The target was a tautomerase cis-CaaD-like domain-containing protein from Mytilinidiaceae.

Target sequence: MPFYDIHHHFPLDQTQRGEIASRITALHCTHFTTPSLFLNIRFTQDDAKNISTYVGGERVGINYIHAHIRPRKTPADSEVRELYNSLIIQIAAIWQDILGYSAYRETGSLETPMNPHSVFVLDDIAAGYEQGFLLPEAGGDKRWIEENMREFERRANAEAPCEDHDMQRLVKEIHAREDLS

Starting design, a 68-residue minibinder: MSEKEREIREDLLKLLKELFEKAPPKVQKMVEDYIKKKGGNLSNREIFILVEMLRHPENAEVLLSFLQ

Predicted starting complex, target first:
Amino acid sequence: MPFYDIHHHFPLDQTQRGEIASRITALHCTHFTTPSLFLNIRFTQDDAKNISTYVGGERVGINYIHAHIRPRKTPADSEVRELYNSLIIQIAAIWQDILGYSAYRETGSLETPMNPHSVFVLDDIAAGYEQGFLLPEAGGDKRWIEENMREFERRANAEAPCEDHDMQRLVKEIHAREDLS
Amino acid sequence: MSEKEREIREDLLKLLKELFEKAPPKVQKMVEDYIKKKGGNLSNREIFILVEMLRHPENAEVLLSFLQ
Repeated sequence: MPFYDIHHHFPLDQTQRGEIASRITALHCTHFTTPSLFLNIRFTQDDAKNISTYVGGERVGINYIHAHIRPRKTPADSEVRELYNSLIIQIAAIWQDILGYSAYRETGSLETPMNPHSVFVLDDIAAGYEQGFLLPEAGGDKRWIEENMREFERRANAEAPCEDHDMQRLVKEIHAREDLS
Repeated sequence: MSEKEREIREDLLKLLKELFEKAPPKVQKMVEDYIKKKGGNLSNREIFILVEMLRHPENAEVLLSFLQ
């Protein structure tokens, strides 16, 4: 139920975007027990003719990621920070794994890697609406799935022309993942 | 392998040797174990990731997990 807003200066093709999106989705689902249907990721490339990002007061093209997530209620502040830092490090490592060699091969330099300049976790999704459902609080996903399972199945079983492939994938995932069912 | 790819490989192997000696013992073992597992059959991308593990020990476990 997160929204990952990925801004990049370094060009990405559809294969690279797809791989980044797939691996961030899997990472988030493992960290937070979230159904993958409710993972939203957007890529935005900057305008090379009109770079609008500034670092240290200097205009520079950067790659950066804002991970918008639902606020977590408990645990202690140090535990929450460790969880977010773990997520951040793994997102940066996914980027390095997919893109770092390509960038190194092109430039011959390990200095000032463009990938990523920054990764921020923003726990600012106070409420949401996705796929026709009001979203649960963070950590309430399993109960929310139980409460809505009949409607998920009804939509997944809809016939042409009302087929709902998203709900079909969701129902399949719920049955396959022990942590959701 | 192209001449460009061979040059990249040579540079990466040099970096790997230089960085290895300065890395924490835990990361040294991770790199050694992976190289041994692969029987020395490493792509340039794999060598690059090993270099990054040595440069960023805090990320080494995560980076290694992606070489599966």

All structures and outcomes below were computed, and none has been tested experimentally.

The first variant put tryptophan in place of the binder's Leu12, which had rested against target Tyr104, and leucine in place of Phe48, which had covered target Gly100, Tyr101, Tyr104 and Leu110. Following these substitutions, the predicted complex was far less stable, and the starting design remained the running best. No reliable binding arrangement emerged. Tryptophan may have crowded the site, or leucine underfilled it, but the effects could not be separated.

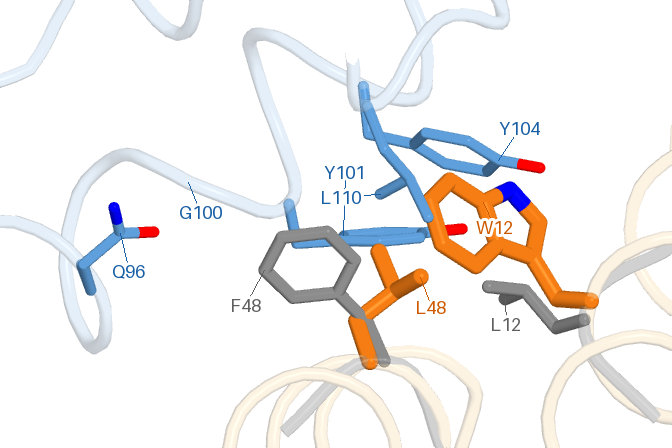
Tryptophan in place of Leu12 and leucine in place of Phe48 near target Tyr101, Tyr104 and Leu110, with old side chains gray, new ones orange and target residues blue. Dashes in these pictures mark polar contacts in a single prediction; the discussion ignores those that don't recur across predictions.

In the binder's fourth helix, glutamine was put in place of Asn59, which had only grazed target Ile89. The predicted effect on binding was favorable, and this variant became the running best. Gln59 lay against target Ile89 and Ala92, probably because its extra methylene carried it to the surface of the target helix. Elsewhere, binder Val51 met target Leu110, and binder Arg55 formed a salt bridge with target Glu111.

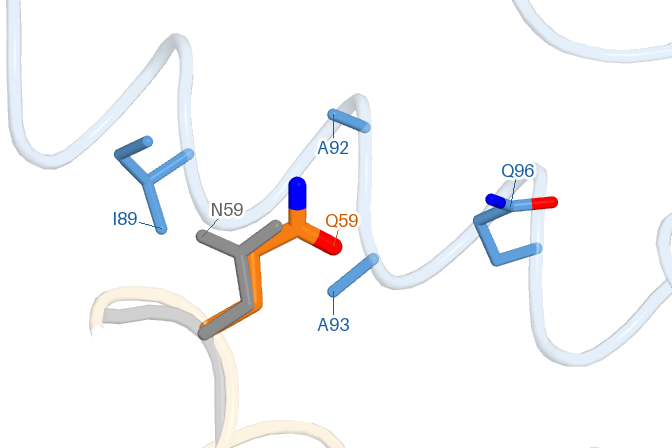
Glutamine in place of Asn59, with target Ile89, Ala92, Ala93 and Gln96.

Lysine was then put in place of Glu5, a residue of the binder's first helix that had hydrogen-bonded to target Tyr101 and formed a salt bridge with target Arg105. The prediction indicated a far worse binder, which could not be placed on the target with confidence. Losing the carboxylate probably removed both interactions, and a positive charge facing Arg105 may have added repulsion.

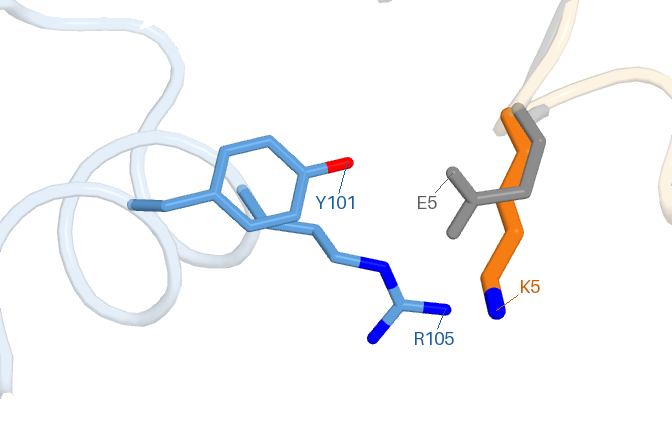
Lysine in place of Glu5, with target Tyr101 and Arg105.

Another variant carried isoleucine in place of Leu12, the binder residue lying against target Tyr104. When it was modeled, the complex was greatly destabilized and had no well-defined geometry. The two side chains are equal in size and similarly hydrophobic, so shape was the likely cause: isoleucine branches next to the backbone and suits a helix less well.

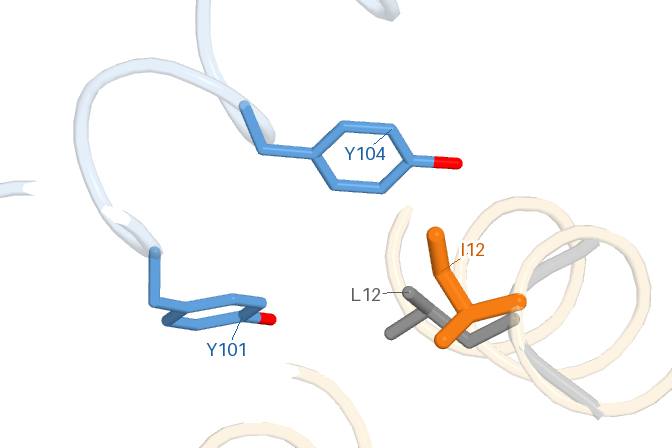
Isoleucine in place of Leu12, with target Tyr101 and Tyr104.

The binder's third helix received serine in place of Asn44, which had touched target Tyr101, and leucine in place of Phe48, which had spanned target Gly100, Tyr101, Tyr104 and Leu110. What followed was a severe impairment of predicted binding, with no dependable placement of the binder. Both new side chains were smaller and may have left Tyr101 poorly covered. Leu48 had now appeared in two such variants, although never alone.

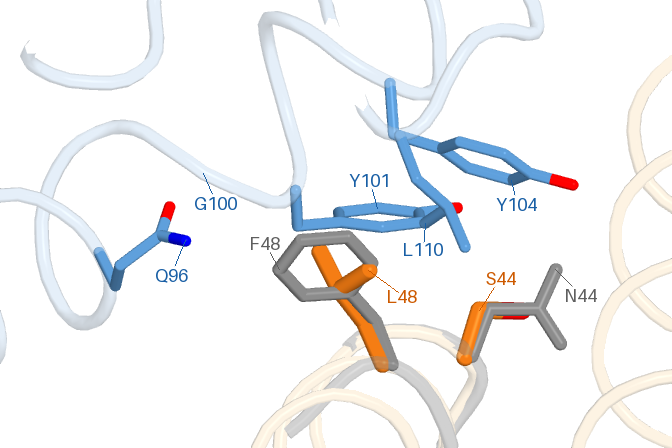
Serine in place of Asn44 and leucine in place of Phe48, with target Gly100, Tyr101, Tyr104 and Leu110.

Glycine was put in place of binder Ile8, which had leaned on target Arg105, and asparagine in place of Gln59, which had met target Ile89 and Ala92. With these in place, the binder was expected to bind far worse, and its position was unresolved. Asn59 had supported a defined interface in the starting design, so suspicion fell mainly on Gly8, which removed a hydrophobic side chain and probably loosened the first helix.

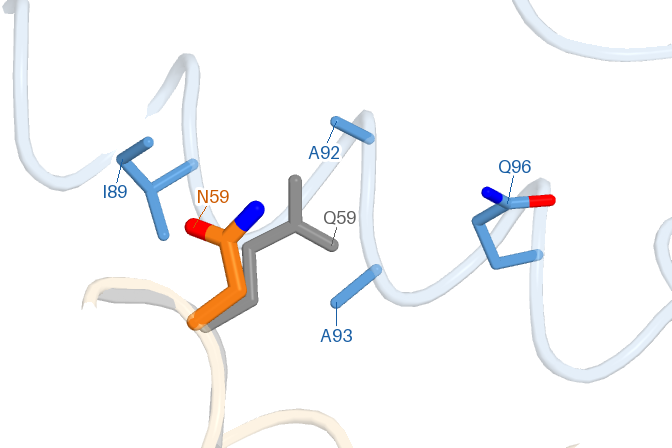
Asparagine in place of Gln59, with target Ile89, Ala92, Ala93 and Gln96.

Near the binder's C terminus, methionine was put in place of Phe66, whose ring had lain across target Ala93, Ile94 and Asp97. Following this substitution, the modeled complex was less stable. Met66 reached the same target residues and binder Ile8 gained contact with target Tyr101, but binder Val51 parted from target Leu110. A flexible chain probably filled the site less well than a broad, rigid ring.

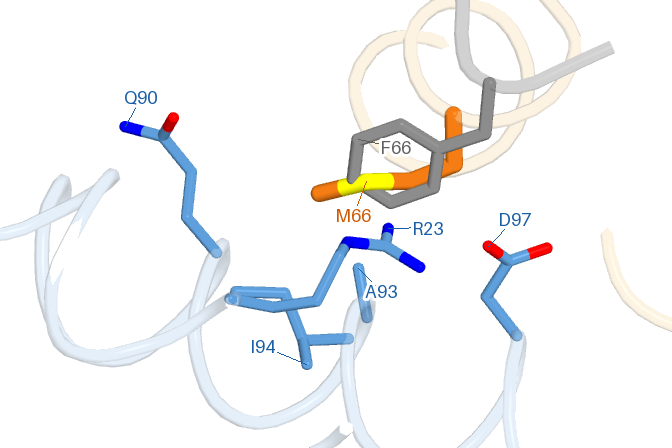
Methionine in place of Phe66, with target Ala93, Ile94 and Asp97.

Glycine was next put in place of Arg45 in the binder's third helix. The arginine had formed a salt bridge with target Asp97, hydrogen-bonded to its backbone and rested against target Tyr101. The computed effect on binding was strongly unfavorable, and no credible complex was obtained. Glycine could supply none of these interactions and may also have weakened the helix.

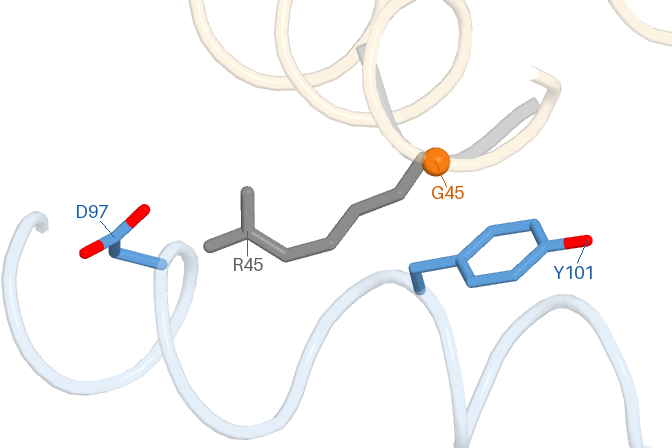
Glycine in place of Arg45, with target Asp97 and Tyr101.

Aspartate in place of binder Phe48 altered the contact with target Gly100, Tyr101, Tyr104 and Leu110. This variant was predicted to be a far worse binder and found no settled position. Here the substitution stood alone, showing that position 48 was itself sensitive. A large ring probably suited the space over Gly100 and its bulky neighbors, whereas aspartate was both too small and costly to bury.

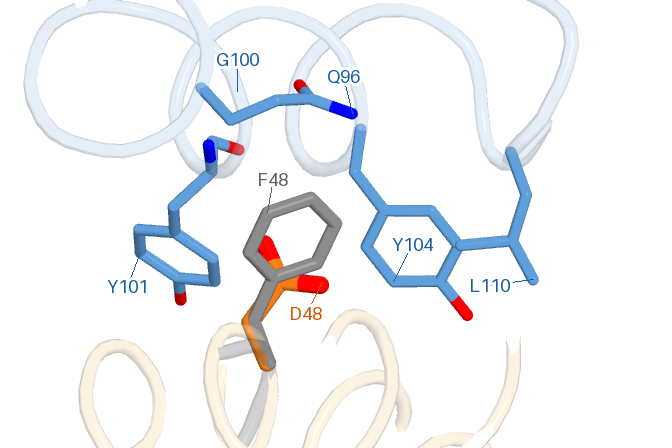
Aspartate in place of Phe48, with target Gly100, Tyr101, Tyr104 and Leu110.

In the binder's fourth helix, isoleucine was put in place of Leu63, which had sat against target Ala93. When this was modeled, the complex was greatly destabilized. Ile63 kept no consistent contact with the target. Binder Val51, Arg55 and Val62 also lost their interactions with target Leu110, Glu111 and Gln90, respectively. These scattered losses suggested that branching near the backbone had changed how the binder's helices were seated.

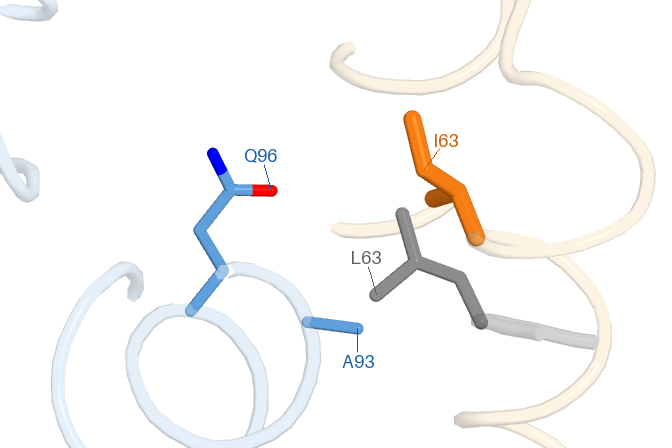
Isoleucine in place of Leu63, with target Ala93 and Gln96.

The binder was then given glycine in place of Phe66, the residue covering target Ala93, Ile94 and Asp97. The consequence for predicted binding was a large impairment. Gly66 only brushed target Arg23, Ala93 and Asp97, while binder Val51, Val62 and Leu63 lost contacts. New interactions, including a hydrogen bond from binder Asn44 to target Tyr101 and a salt bridge from binder Arg45 to target Glu19, did not compensate. Since methionine had cost less, hydrophobic bulk at position 66 appeared to anchor this helix.

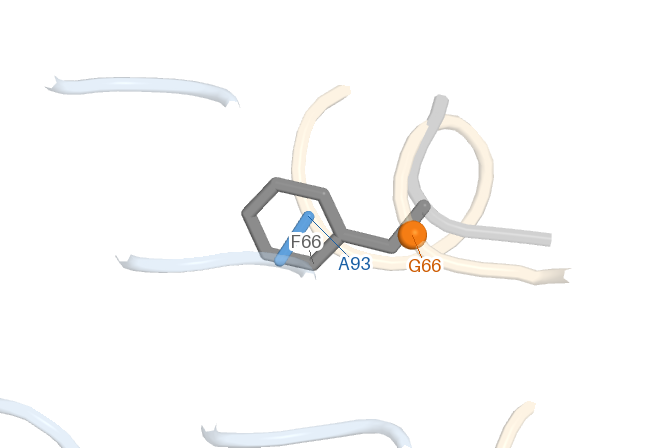
Glycine in place of Phe66, with target Ala93.

One variant combined methionine in place of binder Glu5, the partner of target Tyr101 and Arg105, with aspartate in place of binder Glu58, which had touched target Ile89. With both present, the binder was expected to bind far worse, and its orientation was uncertain. Methionine could not form the salt bridge, consistent with the lysine result, although the shorter Asp58 may also have contributed.

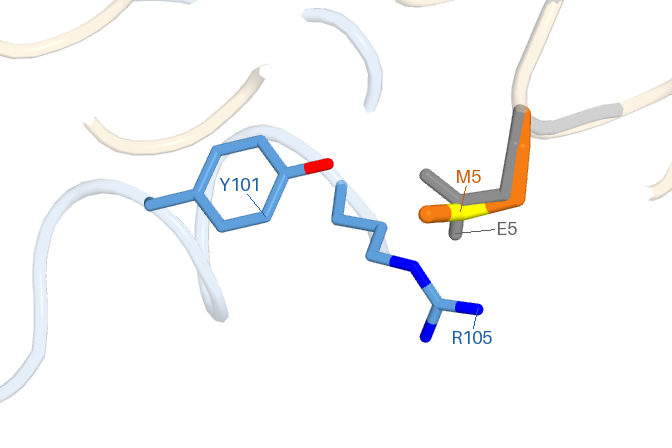
Methionine in place of Glu5, with target Tyr101 and Arg105.

In the binder's first helix, tyrosine was put in place of Leu15, which had contacted target Tyr104 and Leu110. Following this substitution, the predicted complex was more stable, and the variant became the running best, retaining Gln59. Tyr15 touched the same target residues, so the contacts alone did not explain the gain. Its larger ring may have covered this aromatic and aliphatic patch more fully.

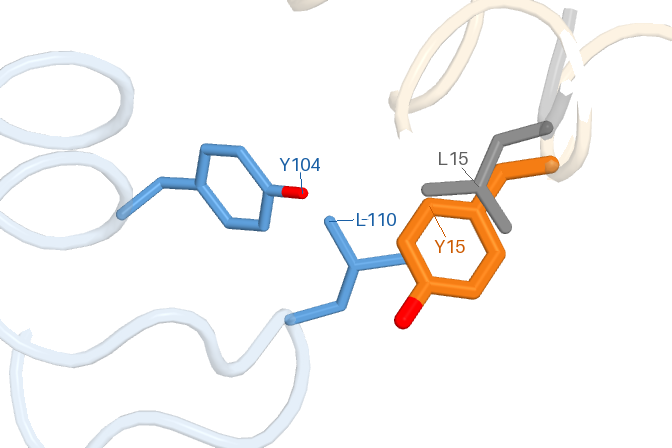
Tyrosine in place of Leu15, with target Tyr104 and Leu110.

Alanine was put in place of binder Glu5, which had engaged target Tyr101 and Arg105, together with leucine in place of binder Ile49, which had lightly touched target Gln96 and Asp97. The predicted effect on binding was strongly unfavorable. Ala5 had no persistent target contact, Leu49 only skimmed Gln96, and binder Glu58 left target Ile89. Leu49 could not be excluded as a cause, but every variant lacking the carboxylate at position 5 had fared poorly.

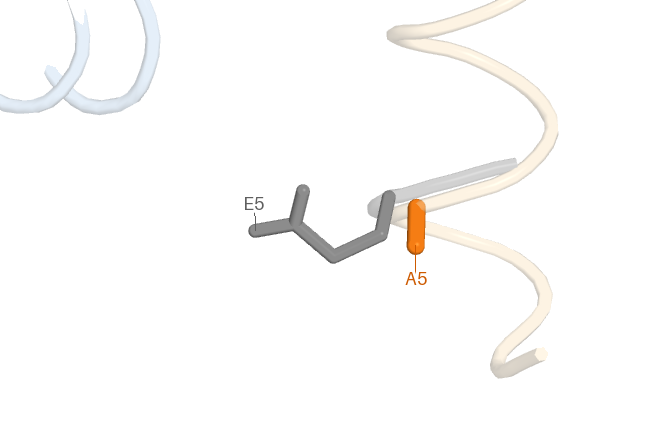
Alanine in place of the binder's Glu5.

Isoleucine in place of binder Leu12, beside target Tyr104, was tried again, now with Tyr15 present. The prediction pointed to a far worse binder, once more without a trustworthy arrangement on the target. The neighboring tyrosine had not made the substitution tolerable, which supported a preference for the shape of leucine at this position.

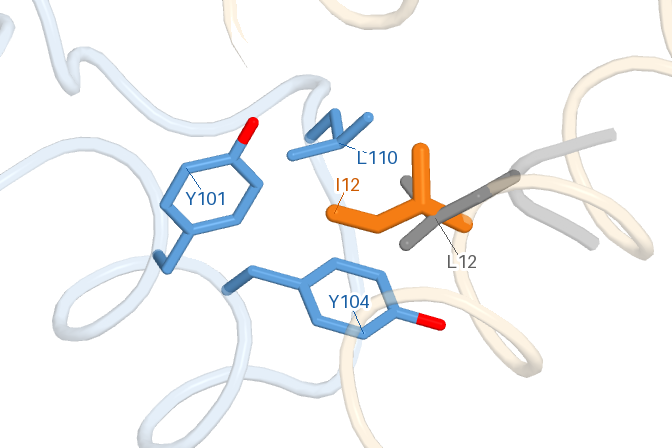
Isoleucine in place of Leu12, with target Tyr101, Tyr104 and Leu110.

Glutamine was put in place of binder Glu52, which had hydrogen-bonded to target Gln96, and phenylalanine in place of His56, a binder loop residue in marginal contact with the same glutamine. When the pair was modeled, the complex was stabilized, and this variant became the running best. Gln52 lay against target Gln96 and hydrogen-bonded to both it and target Asn115, while Phe56 rested on the same two residues. Binder Gln59 gained a hydrogen bond to Gln96, although binder Glu58 lost contact with target Ile89.

Unlike a carboxylate, an amide can donate as well as accept hydrogen bonds, which may have suited the two target amides, and the phenyl ring may have sheltered them. Neither substitution could be credited individually.

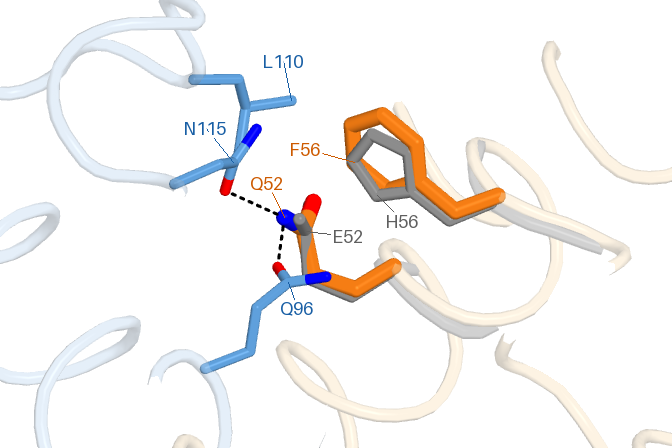
Glutamine in place of Glu52 and phenylalanine in place of His56, with target Gln96, Leu110 and Asn115.

The binder's loop then received asparagine in place of Phe56, which had covered target Gln96 and Asn115. What followed was a large loss of predicted binding. Asn56 made no lasting target contact. Binder Gln52 exchanged its hydrogen bonds to Gln96 and Asn115 for one to the backbone of target Leu110, and binder Gln59 left target Ala92. New contacts from binder Ile49 to target Asp97 and binder Leu63 to target Ile89 did not offset this. The ring had probably helped to hold the surrounding polar contacts in position.

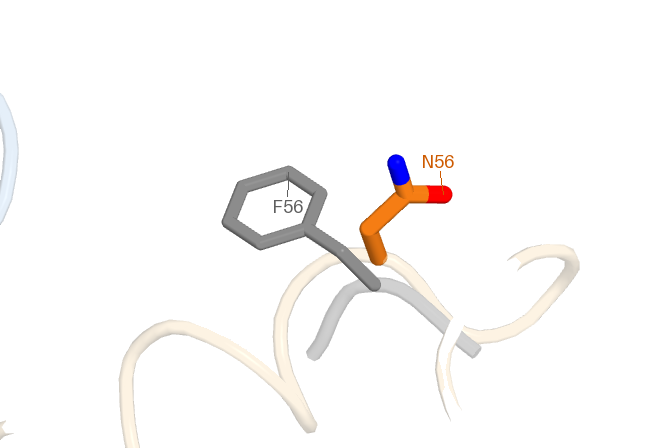
Asparagine in place of the binder's Phe56.

Histidine was put in place of binder Arg45, the partner of target Asp97 and Tyr101, and glutamine in place of binder Phe66, which had spanned target Ala93, Ile94 and Asp97. With these substitutions, the binder was expected to bind far worse. His45 still hydrogen-bonded to Asp97 and touched Tyr101, but formed no salt bridge. Gln66 hydrogen-bonded to target Arg23 and kept Ala93 and Asp97, but lost Ile94. Binder Ile8, Asn44 and Val62 gained contacts, while Gln52, Phe56 and Gln59 each lost some. Hydrogen bonds apparently could not replace the charge pair and the aromatic ring, although the cost of each loss was unknown.

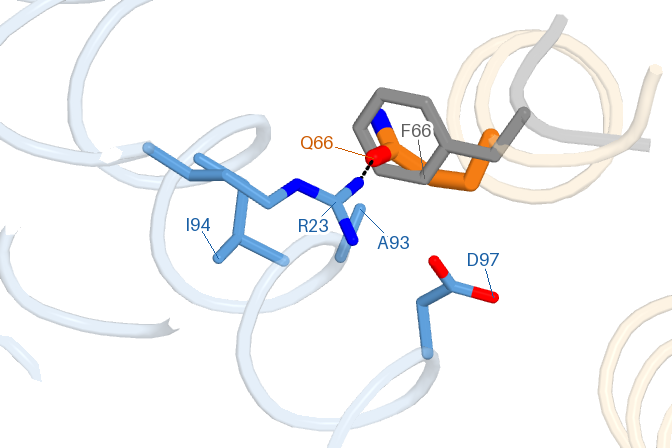
Glutamine in place of Phe66, with target Arg23, Ala93, Ile94 and Asp97.

The best design overall carried tyrosine in place of Leu15, glutamine in place of Glu52, phenylalanine in place of His56 and glutamine in place of Asn59. It was predicted to bind far better than the starting design, through a confidently modeled interface.

Final sequence: MSEKEREIREDLLKYLKELFEKAPPKVQKMVEDYIKKKGGNLSNREIFILVQMLRFPEQAEVLLSFLQ

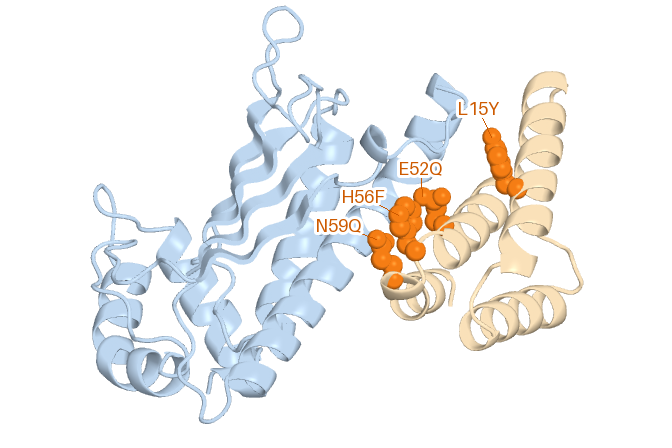
The whole final complex, with the target pale blue, the binder pale orange and side chains that differ from the starting design as orange spheres.

Taken together, the predictions favored a binder that covered the target's helical surface from Ile89 to Arg105 and reached the loop residues Leu110 and Asn115. Nonpolar contact was carried by binder Phe48 over target Gly100, Tyr101, Tyr104 and Leu110, with Leu12 and Tyr15 beside it, and by binder Val62, Leu63 and Phe66 around target Ala93. Two charge pairs were favored: binder Glu5 with target Arg105, and binder Arg45 with target Asp97. Around target Gln96 and Asn115, the preferred combination was glutamine at binder positions 52 and 59 with an aromatic ring at 56.

The predictions disfavored removing either charge pair, replacing the phenylalanines at binder positions 48, 56 or 66 with smaller or polar residues, putting isoleucine in place of Leu12 or Leu63, and introducing glycine at helical contact positions.